Student: The target is a Chitinophaga HicB family antitoxin from a type II toxin-antitoxin system: MENSVVKKKPKARKPKRSKAYLFSPKVINGKDRQYVFNFPLLSVMTKENGQYMIENDMLAIIGVGRTRAEVAQDFADVFDDIYQWYNELPEDQLTPKMLRTKTILNNTIKSVIVAP

The starting binder is a nanobody: DVQLVESGGGLVQPGGSLRLSCAASGFTFSRYSMGWFRQAPGKEREFIGGIFYVLDDAHYAVSVKGRFTISRDNSKNTLYLQMNSLRPEDTAVYYCAAKKGAHPEDPESYDYWGQGTLVTVSS

Predicted structure:
């Protein structure tokens, strides 16, 4: 017999993700570029209420979508934007924080294949 | 319906400070890069600065660098422009604008625009 009224403690409803999965692409396709990574880009995928989210904390990337394909493409689009942002600005216009982020980003990339 | 509404404009003395706000609705604010532009009477619209939607990185036109600061609050869907050390040549209508993706400085590439708020810097 369970004797714990304590197990009956009312808990506030928590809007938490039900499960988390590893999402670790070796290749990402942006708009005009393909990115090949030195190691899989380790990220976390969750699904809640019919919506997927992929997060990579190192690069501050969040993708969202209703299907696995949509969230993966959204994640890729955000990565593509980050690459363009940090690699299209002259380095003398970057703050020390931005230079560190650019270094981390470029160290994760093995090659960038540009479509003509 | 997409809306960008600037507020906080007004009359200020040279050397003074002013904070502009841009309230956004009708789109996913956290997925858009934002820019501030201004237009003085009889002049073309001028890029002031922009803020990237990732990491809130910002950069500025030379004319305002060190005096103006762009920030955003995604929980309030609001973009800010803090203007310090104001000069008479800062007198203009100030516009916020939004673009999906990495921000360019070209006004023609922006998807949405606010109606503007007037800033007058005068004795």
């Amino acid at each position: 017999m369970e004797n714990s009224v304590v197990k009956k403690k009312p808990k506030a409803r928590k809007p938490k993700r039900s499960k988390a999965y590893l999402f670790s692409p070796k290749v990402i396709n942006g708009k005009d570029r393909q990115y090949v990574f030195n190691f899989p880009l380790l990220s976390v995928m969750t699904k809640e209420n019919g919506q997927y989210m992929i997060e990579n904390d190192m690069l501050a990337i969040i993708g969202v979508g209703r299907t696995r394909a949509e969230v993966a493409q959204d994640f890729a689009d955000v990565f593509d934007d980050i690459y363009q942002w940090y690699n299209e600005l002259p380095e003398d216009q970057l703050t020390p924080k931005m230079l560190r982020t650019k270094t981390i980003l470029n160290n994760t990339i093995k090659s960038v294949i540009v479509a003509p | 319906d997409v809306q960008l509404v600037e507020s906080g404009g007004g009359l200020v003395q040279p050397g003074g400070s002013l904070r502009l706000s841009c309230a956004a609705s009708g789109f996913t604010f956290s997925r858009y890069s934002m820019g501030w532009f201004r237009q003085a009477p009889g002049k073309e619209r001028e890029f002031i600065g922009g803020i990237f939607y990732v990491l809130d990185d910002a950069h500025y036109a030379v004319s305002v660098k060190g005096r103006f600061t762009i920030s955003r609050d995604n929980s309030k869907n609001t973009l800010y422009l803090q203007m310090n050390s104001l000069r008479p040549e800062d007198t203009a209508v100030y516009y916020c604008a939004a673009k999906k993706g990495a921000h360019p400085e070209d006004p023609e590439s922006y998807d949405y625009w606010g109606q503007g708020t007037l800033v007058t810097v005068s004795s």

Where do they meet?

Tutor: At a mostly helical site. Numbering each chain sequentially, the binder's CDR2 loop lays Phe52, Tyr53, Val54 and Leu55 across target Ala60, Val78, Asp81, Ile82 and Trp85. Binder Asp57 hydrogen-bonds to target Tyr86, and Arg31 in CDR1 forms a salt bridge with target Asp74. All structures and binding effects here are computed, not measured.

Student: Is Phe52Val + Asp57Phe + Gly101Val in the binder a gain or a loss?

Tutor: A predicted loss. No reliable pose emerges, but valine may cover target Ile82 and Trp85 less well than a ring, and phenylalanine at 57 cannot hydrogen-bond to target Tyr86.

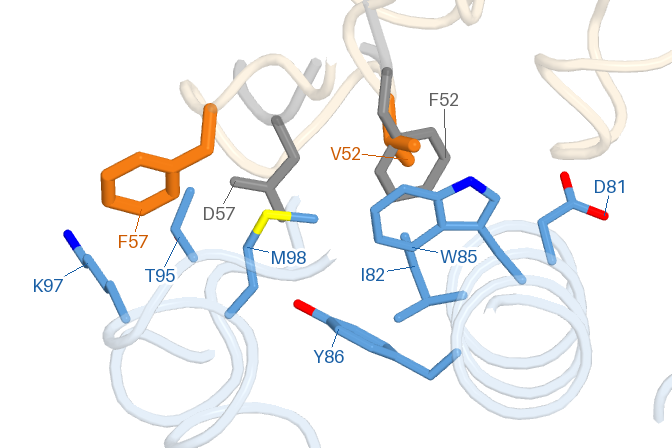
Asp57Phe and Phe52Val, with old side chains gray and new ones orange, beside target Ile82, Trp85 and Tyr86 in blue. In every panel, a dashed line is a polar contact in that particular model; the text counts only contacts that most of the models share.

Student: Is binding preserved, improved or reduced following Gly101Arg?

Tutor: Reduced, by prediction. This CDR3 glycine only grazes target Asp81. Arginine might seem a natural partner, but the design has no dependable placement; perhaps the loop needs glycine's smallness or flexibility.

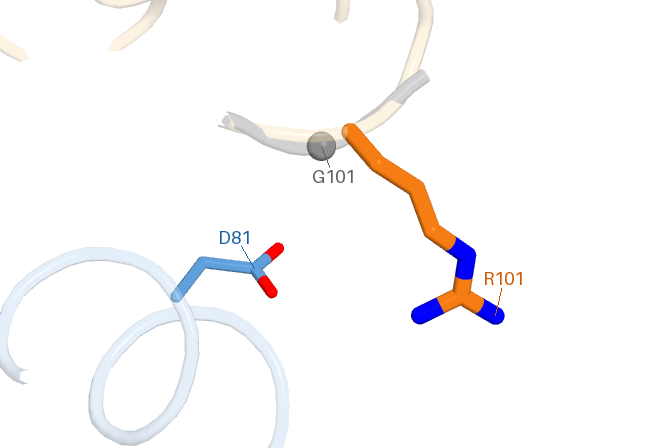
Gly101Arg beside target Asp81.

Student: Leu55Tyr + Asp57Tyr + His103Tyr: keep or toss?

Tutor: Toss; predicted binding worsens. Binder Leu55 rests against target Ala60, and binder Asp57 against target Trp85 and Met98. Tyrosines may fit these spots poorly, though their contacts are uncertain.

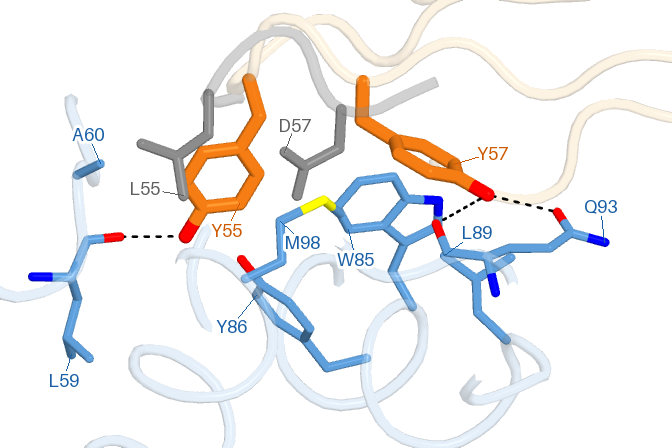
Asp57Tyr and Leu55Tyr near target Ala60, Trp85, Tyr86 and Met98.

Student: How would you characterise Asp57Ala + Ala102Asn?

Tutor: Impaired binding is expected. The geometry is unresolved, but alanine lacks the carboxylate to bond with target Tyr86, while asparagine adds polar bulk where binder Ala102 skims target Asp81. Either could matter.

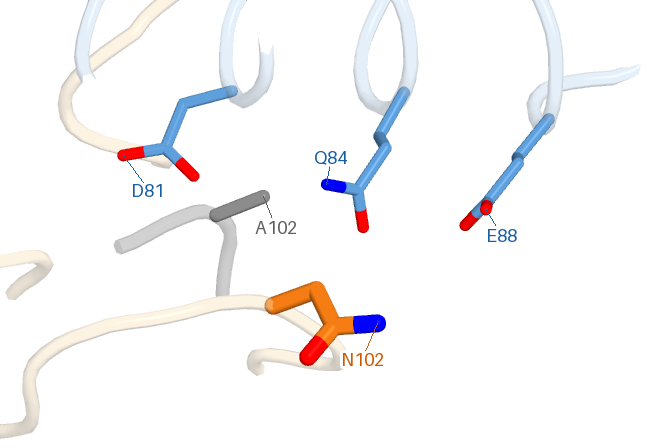
Ala102Asn, overlaid on the earlier pose, near target Asp81, Gln84 and Glu88.

Student: Would Arg31Lys + Tyr53Met be expected to raise or lower binding?

Tutor: Lower it, most likely, with no clear pose. Methionine gives up the ring and hydroxyl of binder Tyr53, which contacts target Val78 and hydrogen-bonds to target Asp81. Lysine stays positive but may reach target Asp74 less well.

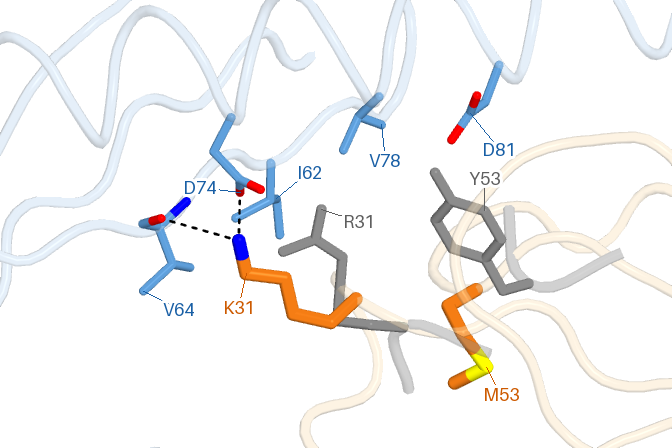
Arg31Lys and Tyr53Met with target Asp74, Val78 and Asp81.

Student: Would it bind better or worse after Leu55Asp + His103Ser?

Tutor: Worse, the prediction suggests. Aspartate puts a charge where leucine meets the target's nonpolar Ala60, and serine removes a ring that brushes target Trp85. Without a trustworthy pose, these are only possible causes.

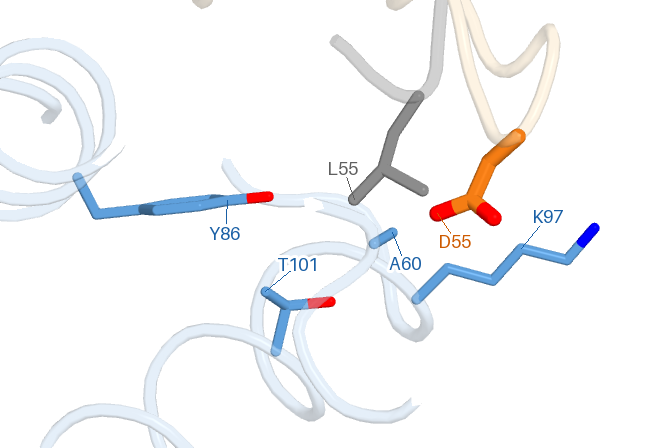
Leu55Asp near target Ala60, Tyr86 and Lys97.

Student: Is Phe52Tyr + Asp57Ile a gain or a loss, in your view?

Tutor: Seemingly a loss, as modelled. The new contacts are unclear. I suspect a hydroxyl is unwelcome beside target Ile82 and Trp85, or that the hydrogen bond to target Tyr86 is missed.

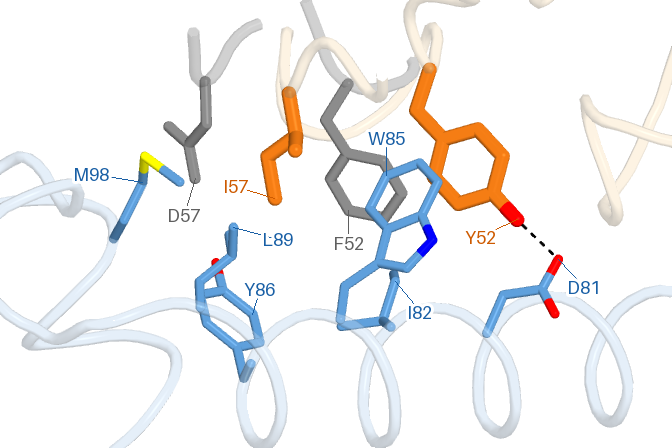
Asp57Ile and Phe52Tyr beside target Ile82, Trp85 and Tyr86.

Student: Does Phe52Leu + Tyr53Arg preserve, improve or reduce binding?

Tutor: Predicted binding is reduced. Both aromatic rings covering the target helix from Val78 to Trp85 disappear, and the binder cannot be placed with confidence. Flexible side chains may substitute poorly for those flat surfaces.

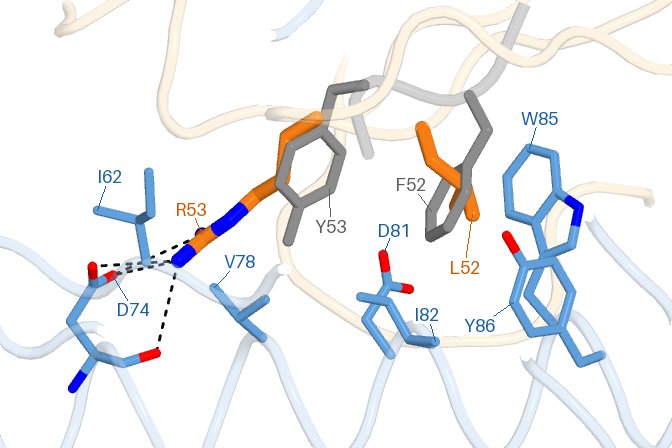
Tyr53Arg and Phe52Leu near target Val78, Asp81, Ile82 and Trp85.

Student: Ala58Thr: keep or toss, binding-wise?

Tutor: Keep; predicted binding improves, and this replaces the start as the parent sequence. Binder Ala58 has no steady target contact, and threonine only brushes target Met98, so the contacts do not explain the gain.

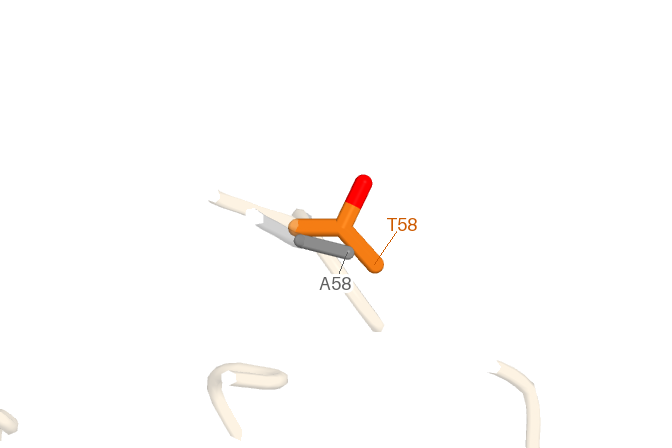
Ala58Thr, with no target residue close enough to draw.

Student: Characterise the outcome of Arg31Lys + Phe52Ile + Asp57Met.

Tutor: Greatly impaired binding is predicted relative to the new parent sequence. No convincing pose remains. The substitutions may jointly disturb the salt bridge to target Asp74, the packing against target Trp85 and the hydrogen bond to target Tyr86.

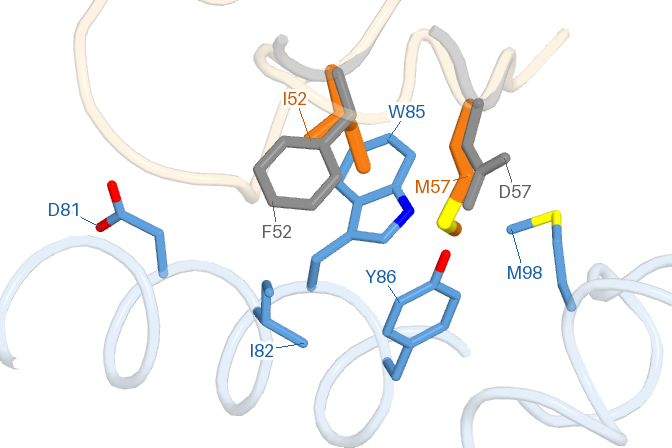
Asp57Met and Phe52Ile, overlaid on the earlier pose, with target Ile82, Trp85 and Tyr86.

Student: Should Tyr53Arg + His59Tyr + Ala102Ser raise or lower binding?

Tutor: Lower it sharply, by prediction. In the parent sequence, binder Tyr53 and His59 hydrogen-bond to target Asp81 and Gln93 respectively, and binder Ala102 nestles against target Asp81 and Trp85. The new arrangement is uncertain, so no single substitution can be blamed.

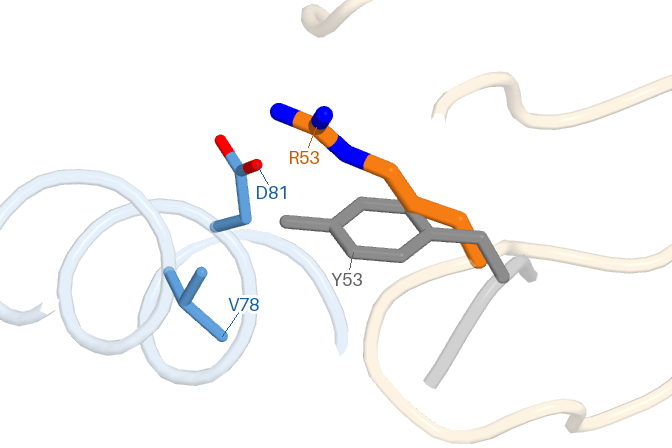
Tyr53Arg, overlaid on the earlier pose, beside target Val78 and Asp81.

Student: Better or worse after Val54Phe + His59Tyr?

Tutor: Far better in predicted binding, making this the parent sequence. Binder Val54 reaches only target Ile82, whereas phenylalanine also meets target Leu59, Ala60 and Tyr86, plausibly filling a hydrophobic hollow.

Binder Tyr59 keeps histidine's packing against target Trp85, Leu89 and Gln93 and adds Pro90, but loses the hydrogen bond to Gln93. Elsewhere, binder Pro104 gains target Leu89, and binder Leu55 leaves target Ala60. The two substitutions share the credit.

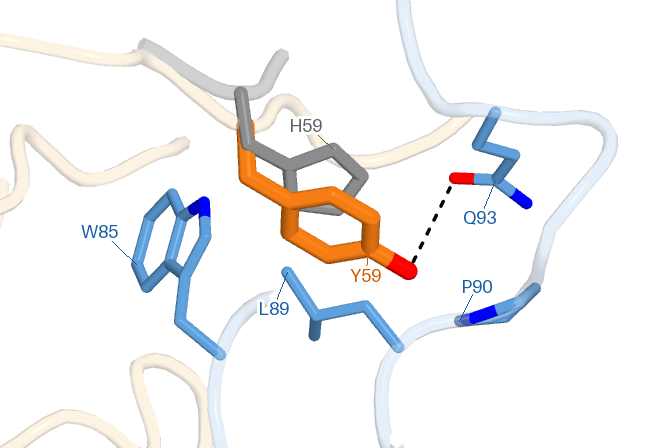
His59Tyr with target Trp85, Leu89, Pro90 and Gln93.

Student: Is Phe54Val + Leu55Asn + Glu105Arg a gain or a loss?

Tutor: A large predicted loss. Valine retreats to target Ile82 alone, and binder Pro104 loses target Leu89. Asparagine hydrogen-bonds to target Tyr86, arginine skims target Pro90 and Gln93, and binder Ala102 gains target Gln84, but these apparently cannot make up for the lost packing.

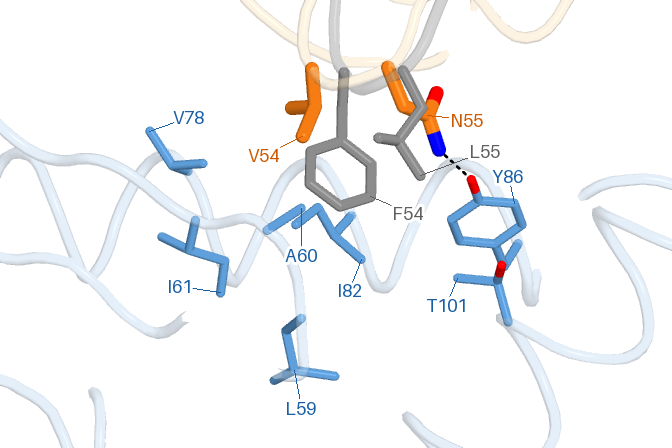
Phe54Val and Leu55Asn near target Leu59, Ala60, Ile82 and Tyr86.

Student: Is binding preserved, improved or reduced following Phe54Val + His103Arg?

Tutor: Greatly reduced, as computed, with no settled pose. Binder His103 has no steady contact to lose, so suspicion falls on withdrawing the ring from target Leu59, Ala60 and Tyr86, although that change is not isolated.

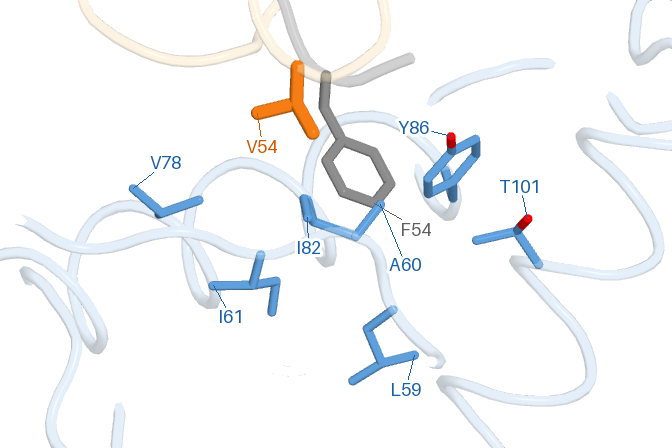
Phe54Val with target Leu59, Ala60, Ile82 and Tyr86.

Student: Tyr53Arg + Ala102Ser + Pro104Leu: keep or toss?

Tutor: Toss; predicted binding worsens greatly, and the placement is unreliable. In the parent sequence, binder Tyr53 packs against target Val78 and hydrogen-bonds to target Asp81, while binder Ala102 and Pro104 flank target Trp85. Every design with Tyr53Arg fares worse, which implicates it, though it never appears alone.

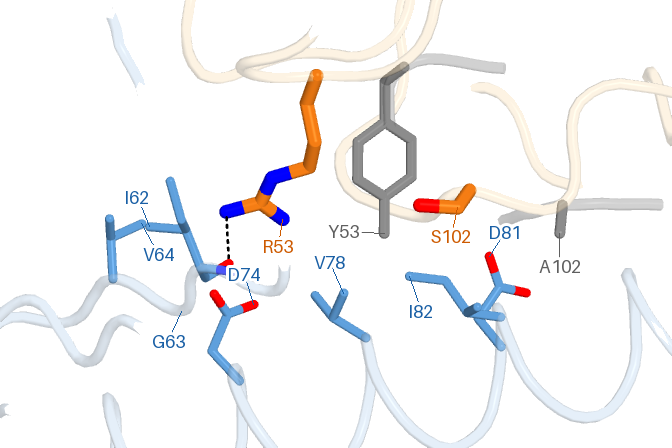
Tyr53Arg and Ala102Ser near target Val78, Asp81 and Ile82.

Student: Characterise the binding outcome of Tyr59His + His103Arg + Pro104Leu.

Tutor: Improved binding is predicted, giving a new parent sequence. Where histidine makes no steady contact, binder Arg103 lies against target Gln84 and forms a salt bridge with target Glu88. That may outweigh its closeness to the target's positive Arg33.

Binder His59 gives up target Pro90 but retains Trp85, Leu89 and Gln93. Binder Leu104 holds target Trp85 while losing proline's contact with Leu89, and binder Asp57 gains a hydrogen bond to target Trp85. The contributions cannot be separated, but binder Arg103 appears to be tolerated here, with binder Phe54 present.

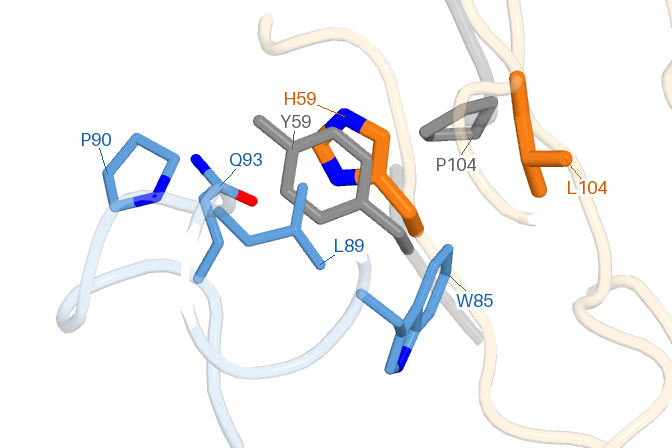
Tyr59His and Pro104Leu with target Trp85, Leu89, Pro90 and Gln93.

Student: Which design ranks best overall?

Tutor: The start with Val54Phe + Ala58Thr + His103Arg + Pro104Leu, predicted to bind far better through a confidently modelled interface: DVQLVESGGGLVQPGGSLRLSCAASGFTFSRYSMGWFRQAPGKEREFIGGIFYFLDDTHYAVSVKGRFTISRDNSKNTLYLQMNSLRPEDTAVYYCAAKKGARLEDPESYDYWGQGTLVTVSS

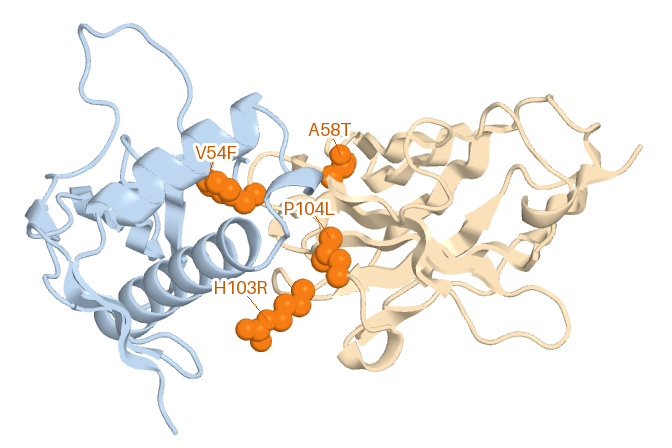
The final complex, with the target pale blue, the binder pale orange and side chains differing from the start as orange spheres.

Student: What does this target want from a binder?

Tutor: The predictions favor aromatic binder residues Phe52, Tyr53 and Phe54 over the target patch around Val78, Ile82, Trp85 and Tyr86. Around them, binder Arg31, Asp57 and Arg103 pair with target Asp74, Lys97 and Glu88, and Asp57 also hydrogen-bonds to target Trp85 and Tyr86. Binder His59, a small Ala102 and a nonpolar Leu104 enclose target Trp85, while threonine is favored at binder 58 for unclear reasons. The predictions disfavor arginine at binder 101 and designs that strip away those rings or replace Asp57, though the latter evidence comes from combined substitutions.